# Shaping a minibinder's interface with ENY2-1

The target was transcription and mRNA export factor ENY2-1.

Target sequence: MSKDSKMRATINQKLTEMGERERLKELLRAKLTECGWRDQLKALCKDVIKEKGLEHATVEDLVVEITPKGRVLVPDSVKRELLQRIRAFLAQHAT

Starting minibinder sequence: MSERSPSAVERFSDRLLAHTGAQVMFVDPAGRASFRERLRELGASEAEVDRMSDEMYERFKGPP

This is the structural model for those sequences.
């Protein structure tokens, strides 16, 4: 297991133990809805399915196409706020 | 040319954001219902709607 994977698992464990992961998810859910991200990404999913055809489109086709574009569509302010909250939480709860 | 590598915290943040977004679209009841309706607009049969929406639900229902 890589050093990065162990660090991510530790971060996830600490956030989960204190309920902070769920608070972050609630925040992200609201922010993504406000910026229209969900509607824009659904339009992208529609285009991928239309291009591939319903009977040929797979989960992996959607994941491959939507993941990088979904990341680009997220406002930088949302990304920075999320990162700031994680850093602040970890600094307060460092063992 | 390579840029700086993201820190472990930055990588965790990116994964949480991407996974939460997928859950909003495919797992949360309102998102799932909307995705299913989108598929019907494309002409999908109920079997195709069930297959695609259930596959996306299963893909993202758990932790990242």
């Amino acid at each position: 297991m890589s050093k990065d994977s162990k660090m991510r698992a530790t971060i996830n464990q600490k956030l989960t133990e204190m309920g902070e992961r769920e608070r972050l998810k609630e925040l992200l859910r609201a922010k993504l809805t406000e910026c229209g991200w969900r509607d824009q990404l659904k339009a992208l999913c529609k285009d991928v399915i239309k291009e591939k055809g319903l009977e040929h489109a797979t989960v992996e086709d959607l994941v491959v196409e939507i993941t990088p574009k979904g990341r680009v569509l997220v406002p930088d302010s949302v990304k920075r706020e999320l990162l700031q909250r994680i850093r602040a939480f970890l600094a307060q709860h460092a063992t | 040319m390579s840029e700086r590598s993201p820190s472990a915290v930055e990588r965790f943040s990116d994964r949480l954001l991407a996974h939460t977004g997928a859950q909003v679209m495919f797992v949360d009841p309102a998102g799932r219902a909307s995705f299913r309706e989108r598929l019907r607009e494309l002409g999908a049969s109920e079997a195709e709607v069930d297959r695609m929406s259930d596959e996306m639900y299963e893909r993202f229902k758990g932790p990242p």

All structures and outcomes described here are model predictions, and none was tested in an experiment.

## Binder helices 2 and 3

The first mutant changed arginine 59 to tyrosine in helix 3, with no appreciable predicted change. Binder Arg59 had rested against target Val59, and the tyrosine kept that contact while reaching target Val63. An aromatic ring is a reasonable partner for valines, but the wider coverage brought no advantage. The starting sequence remained the working design.

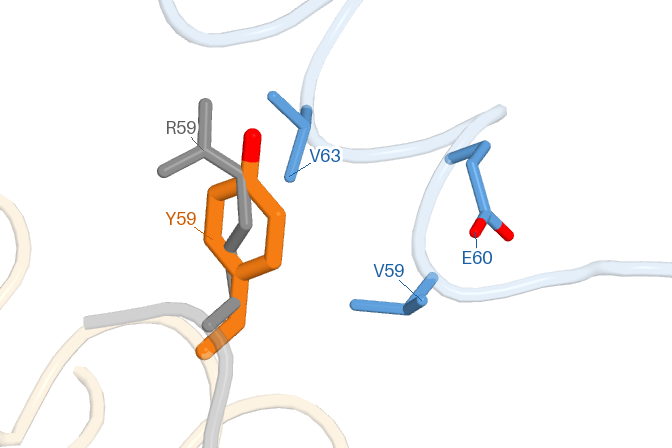
Arginine 59 to tyrosine, with the old side chain in gray, the new one in orange, and target Val59, Glu60 and Val63 in blue. Dashes in these pictures mark polar contacts in a single prediction; the description keeps to bonds found in a majority of the models.

Changing leucine 42 to asparagine in helix 2 was also predicted to be neutral. The leucine had lain against target Lys46, Ile49 and Lys50, and the polar asparagine still met Lys46 and Ile49. Nearby, binder Phe35 shifted from target Ile49 to Cys45. The site apparently did not demand a hydrophobic residue, but the leucine stayed.

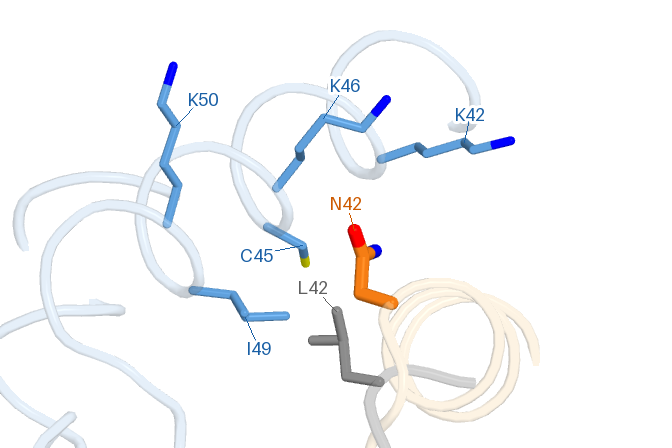
Leucine 42 to asparagine, near target Lys46, Ile49 and Lys50.

## The start and middle of helix 1

The edit of valine 9 to tyrosine gave a predicted loss and was dropped. Binder Val9 had made a hydrophobic contact with target Ile86, whereas the tyrosine could not be placed reliably. Its ring may have been too large for the site, but without a dependable position, the contacts could not settle the cause.

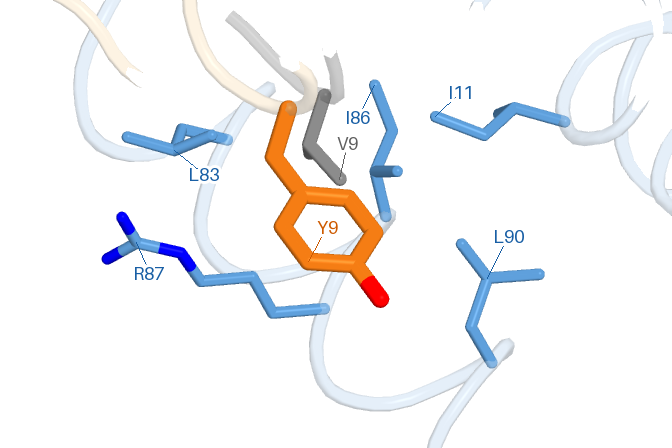
Valine 9 to tyrosine, with target Ile11, Ile86 and Leu90.

A predicted gain followed the change of alanine 18 to isoleucine. The alanine had made no consistent contact with the target, while the isoleucine reached target Gly70 and Arg71. Elsewhere, binder Val9 picked up target Leu90. A larger aliphatic group can cover the exposed backbone of a glycine and the hydrocarbon stem of an arginine, which probably accounted for the benefit. Ile18 entered the working design.

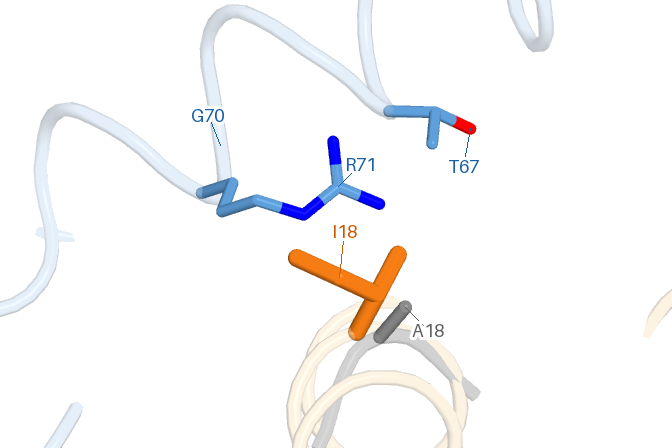
Alanine 18 to isoleucine, beside target Thr67, Gly70 and Arg71.

Next door, leucine 17 to tryptophan produced a predicted loss. The leucine had sat among target Leu28, Leu32 and Val74. Tryptophan gave up Leu32 and extended to target Gly70, Arg71, Lys79 and Leu82, while binder Val9, Phe12 and Ser13 lost their contacts with target Leu90, Arg8 and Leu83, respectively. The bulky ring may have disturbed how the helix lay, so that broader local contact came at its neighbors' expense. Leu17 was retained.

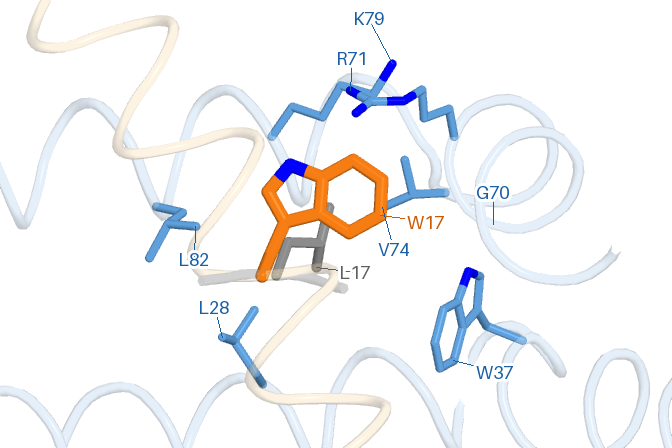
Leucine 17 to tryptophan, among target Leu28, Val74, Lys79 and Leu82.

## The middle of helix 2

Changing binder arginine 38 to alanine brought a large predicted gain. The arginine had leaned on target Lys46 but held its positive charge close to that of target Lys42. Alanine lay against both lysines and carried no charge. Relief of repulsion was the likeliest explanation, although contacts also shifted along helix 1, where binder Leu16 met target Lys25 and binder Met25 traded target Trp37 for the target's own Arg38. The alanine was carried forward alongside Ile18.

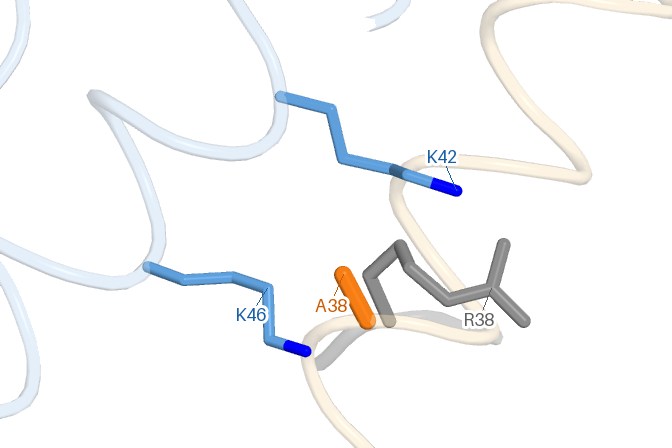
Binder arginine 38 to alanine, facing target Lys42 and Lys46.

## The end of helix 1 and the start of helix 2

Alanine 22 to methionine, in helix 1, yielded a predicted gain. The alanine had only grazed target Trp37, whereas methionine settled against target Ile66 and Thr67. Binder Met56 also acquired a contact with target Val63. The long, flexible side chain seemed to span a gap that a methyl group could not, and Met22 joined the working design.

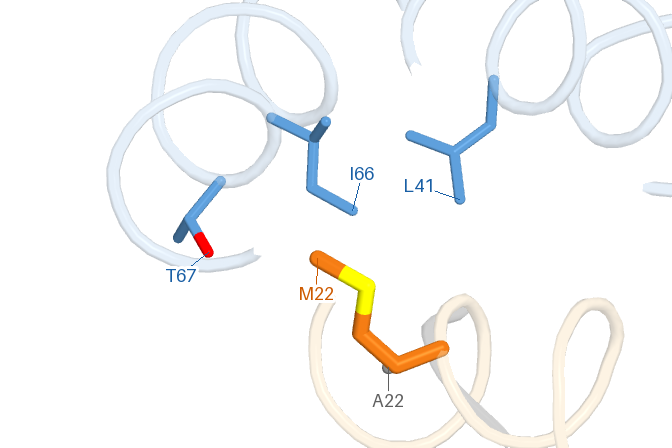
Alanine 22 to methionine, with target Leu41, Ile66 and Thr67.

The prediction was essentially unchanged for valine 24 to methionine. Binder Val24 had touched target Arg29 and Arg38. The methionine contacted target Arg29 and Leu32 and was linked to target Arg38 by a backbone hydrogen bond. These arrangements appeared to be of similar worth, so the valine stayed.

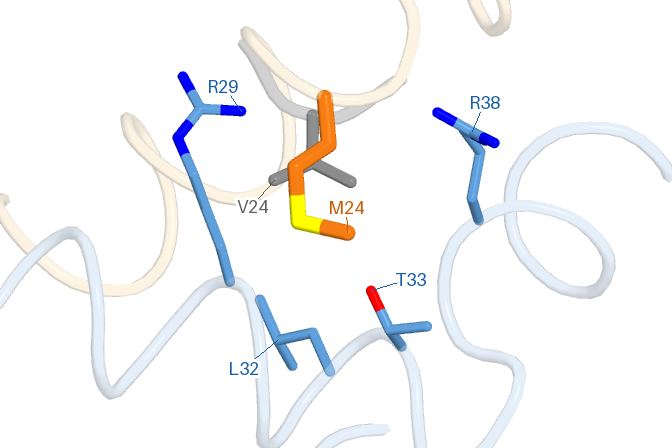
Valine 24 to methionine, near target Arg29, Leu32 and Arg38.

Taking methionine 22 to valine led to a predicted loss. Where the methionine had fitted against target Ile66 and Thr67, valine made only glancing contact with target Trp37 and Ile66. Like the original alanine, it was nonpolar but probably too short for the distance. The working design kept Met22.

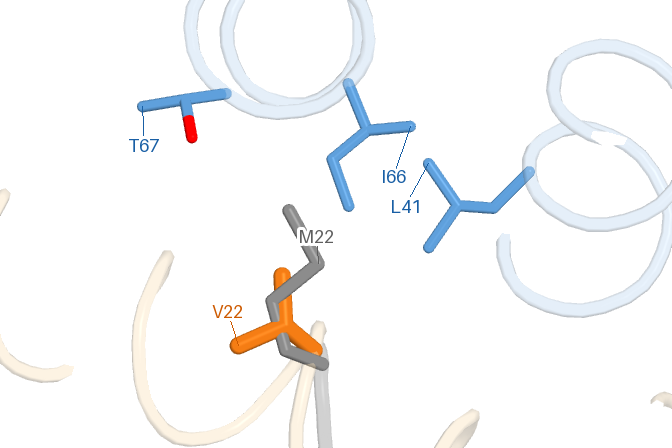
Methionine 22 to valine, with target Leu41, Ile66 and Thr67.

At the start of helix 2, alanine 30 to glutamine made no real predicted difference. Both residues merely brushed target Arg38. The longer amide found no hydrogen-bonding partner on the target, and the edit was not adopted.

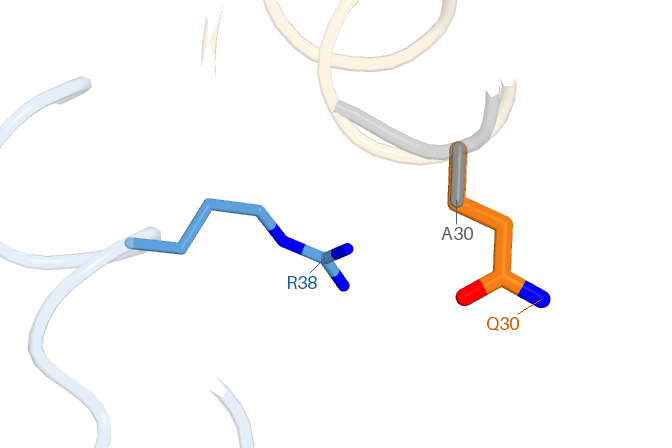
Alanine 30 to glutamine, beside target Arg38.

For methionine 22 to tryptophan, the outcome was a predicted loss. Tryptophan preserved the contacts with target Ile66 and Thr67 and added target Trp37 and Leu41. However, binder Phe12 parted from target Arg8, and binder Met56 from target Val63. Together with alanine and valine, this mutant suggested that position 22 needed reach without the rigid bulk of an indole. Methionine again stayed.

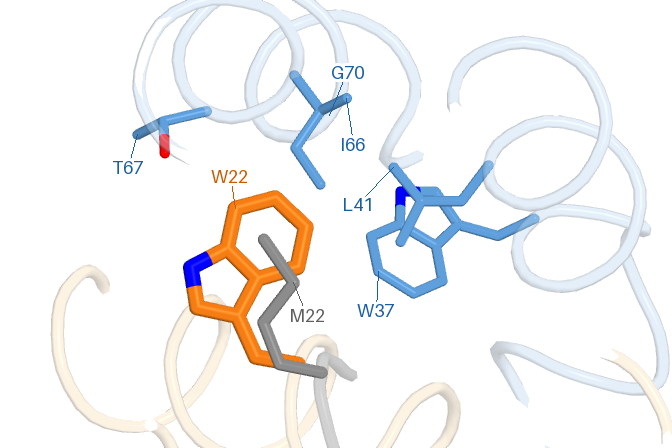
Methionine 22 to tryptophan, among target Trp37, Leu41, Ile66 and Thr67.

Glycine 21 to valine, in helix 1, caused a large predicted loss. The glycine had lightly touched target Leu32 and Trp37. Valine pressed against Leu32, but binder Leu17 lost that same partner, and binder Val24 and Met25 both lost target Arg38. New contacts, including a salt bridge from binder Glu41 to target Lys42, did not compensate. Glycine's lack of a side chain probably let the helix approach the target closely, and it was kept.

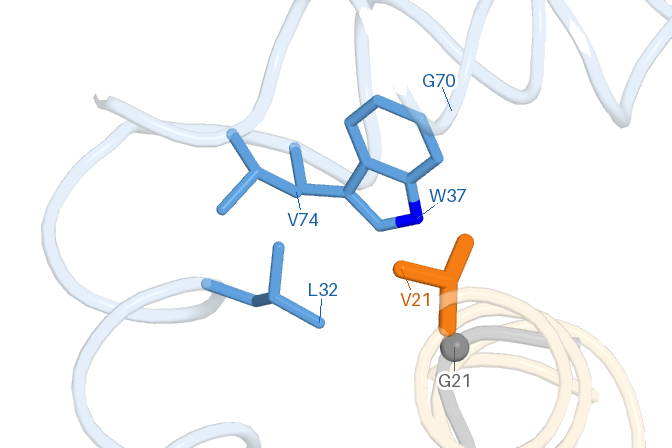
Glycine 21 to valine, facing target Leu32, Trp37, Gly70 and Val74.

## Along the faces of helices 1 and 2

Changing aspartate 14 to serine in helix 1 left the prediction level. The aspartate had formed a salt bridge with target Arg71, which serine scarcely reached. Binder Ile18 regained a contact with target Gly70 that had lapsed in the working design. That may have offset the missing bridge, or the bridge may have contributed little. Asp14 remained.

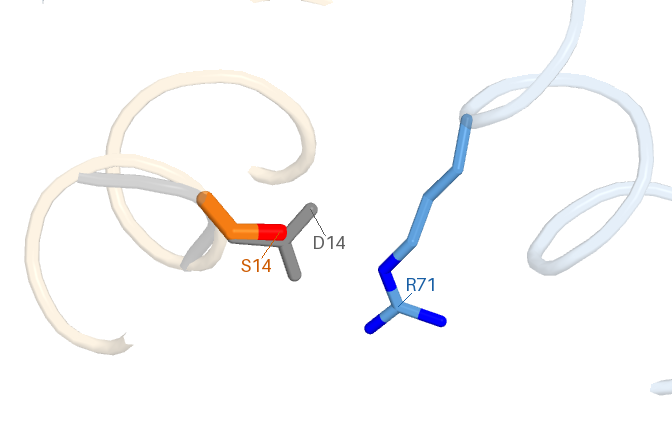
Aspartate 14 to serine, beside target Arg71.

One turn earlier, glutamate 10 to serine gave neither a predicted gain nor a loss. Glutamate had lain against target Leu83 and paired with target Arg87, while serine kept only a faint contact with Leu83. Salt bridges often contribute little overall because forming them costs each charge some of its hydration, which may have applied here. The working design retained Glu10.

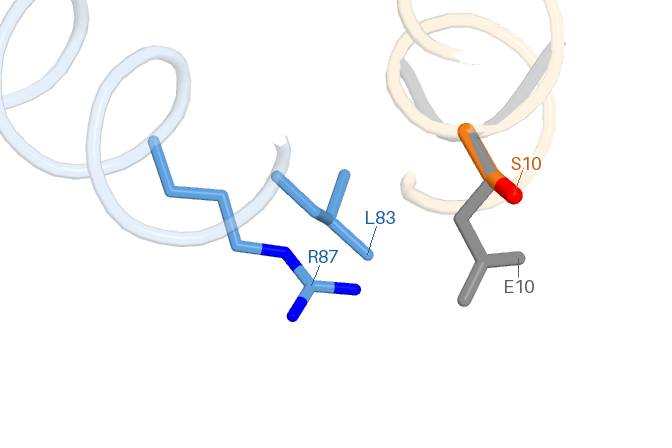
Glutamate 10 to serine, near target Leu83 and Arg87.

The mutant carrying isoleucine 18 to leucine was predicted to be on a par with the working design. Either isomer rested on target Arg71, and with leucine, binder Ser13 and Leu17 also met target Leu83 and Leu82, respectively. Given the earlier gain over alanine, aliphatic size seemed to matter more than the position of the branch. Ile18 was left in place.

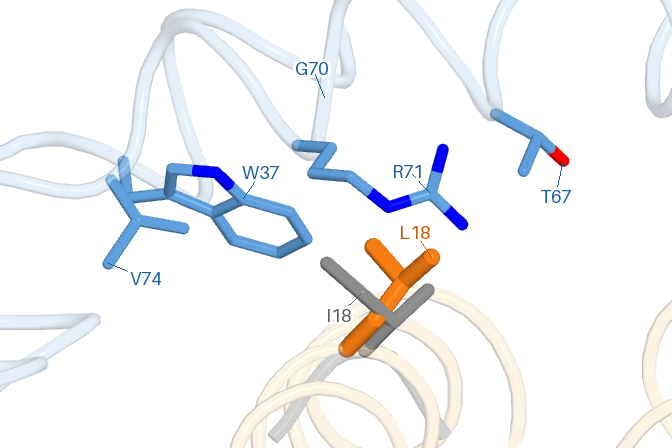
Isoleucine 18 to leucine, with target Thr67, Gly70, Arg71 and Val74.

In helix 2, serine 34 to alanine had a neutral predicted effect. Removing the hydroxyl eliminated a hydrogen bond to target Lys42 and left only a marginal contact, while binder Phe35 gained target Ile49. The bond to this flexible lysine appeared dispensable, though Ser34 stayed.

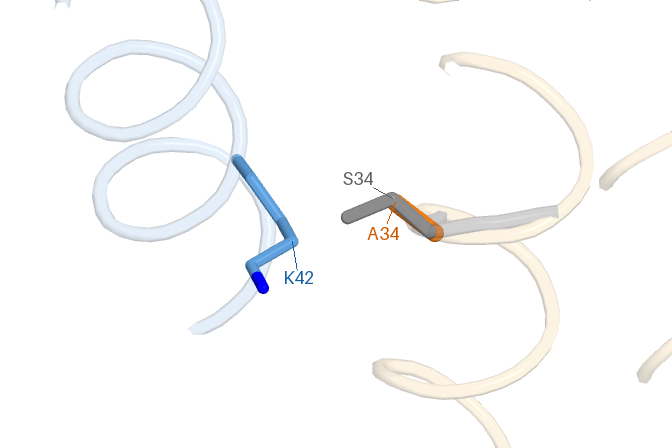
Serine 34 to alanine, beside target Lys42.

Reversing a charge in the same helix, glutamate 41 to lysine, also left the prediction about the same. The glutamate had formed a salt bridge with target Lys46, and the new lysine made no lasting contact with the target. Unlike the former binder Arg38, it could presumably keep its charge away from the target's lysines. The edit was not taken up.

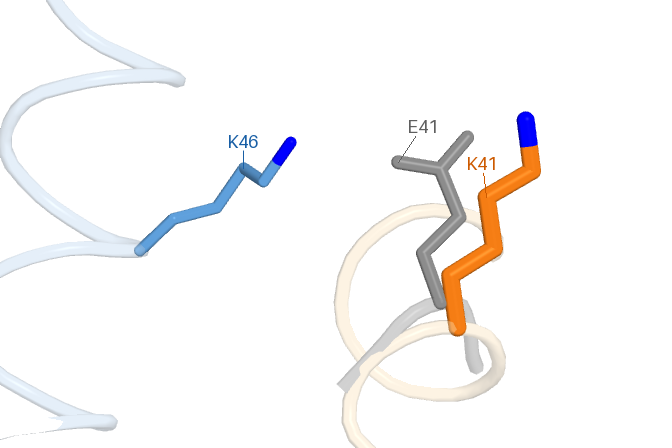
Glutamate 41 to lysine, near target Lys46.

Back in helix 1, glycine 21 to isoleucine resulted in a large predicted loss. Glycine had skimmed target Leu32 and Trp37, and isoleucine managed only slight contact with target Leu32, Gly70 and Val74. Although some contacts formed elsewhere, binder Val9, Leu17 and Met22 separated from target Ile11, Leu32 and Thr67, respectively. As with valine, a branched side chain seemed to push the helix out of position. Gly21 was retained.

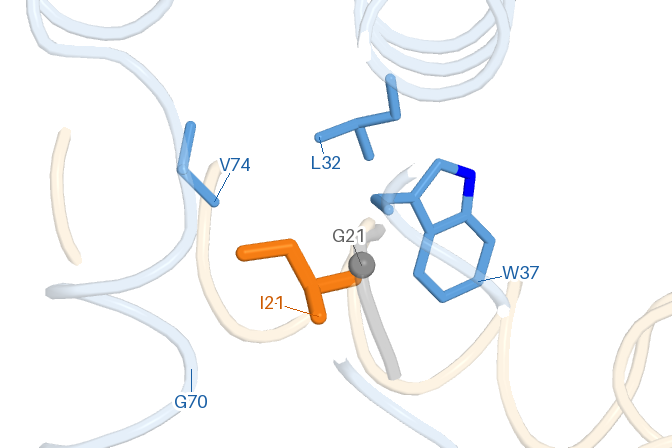
Glycine 21 to isoleucine, facing target Leu32, Trp37, Gly70 and Val74.

## The interface as a whole

The best design combined alanine 18 to isoleucine, arginine 38 to alanine and alanine 22 to methionine, for a large predicted gain over the start and a confidently modelled interface.

Final sequence: MSERSPSAVERFSDRLLIHTGMQVMFVDPAGRASFREALRELGASEAEVDRMSDEMYERFKGPP

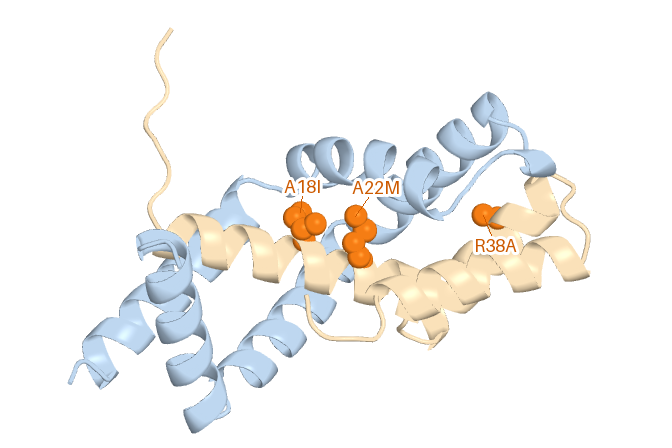
The final complex, with the target in pale blue, the binder in pale orange, and binder Ile18, Met22 and Ala38 as orange spheres.

Helix 1 carried much of the modelled interface. Binder Phe12 sat among target Ile11, Leu15 and Ile86, binder Leu17 met target Leu28, Leu32 and Val74, and binder Met25 and Phe26 shared target Leu41. Helix 2 faced target Lys42 and Lys46, while Met56 and Phe60 of helix 3 covered the patch around target Val63. Of these hydrophobic binder residues, only Leu17 was varied, so the others' roles rested on contacts alone.

The predictions favored nonpolar side chains sized to their sites on the binder: valine at 9, leucine at 17, isoleucine or leucine at 18, and a long, flexible methionine at 22. They also favored glycine at 21 and a small, uncharged residue at 38. The polar contacts at binder positions 10, 14, 34 and 41 could each be given up singly at little predicted cost. The choices to avoid were large aromatic rings at 9, 17 and 22, short side chains at 22 and, above all, valine or isoleucine at 21 and a positively charged arginine at 38 beside the target's lysines.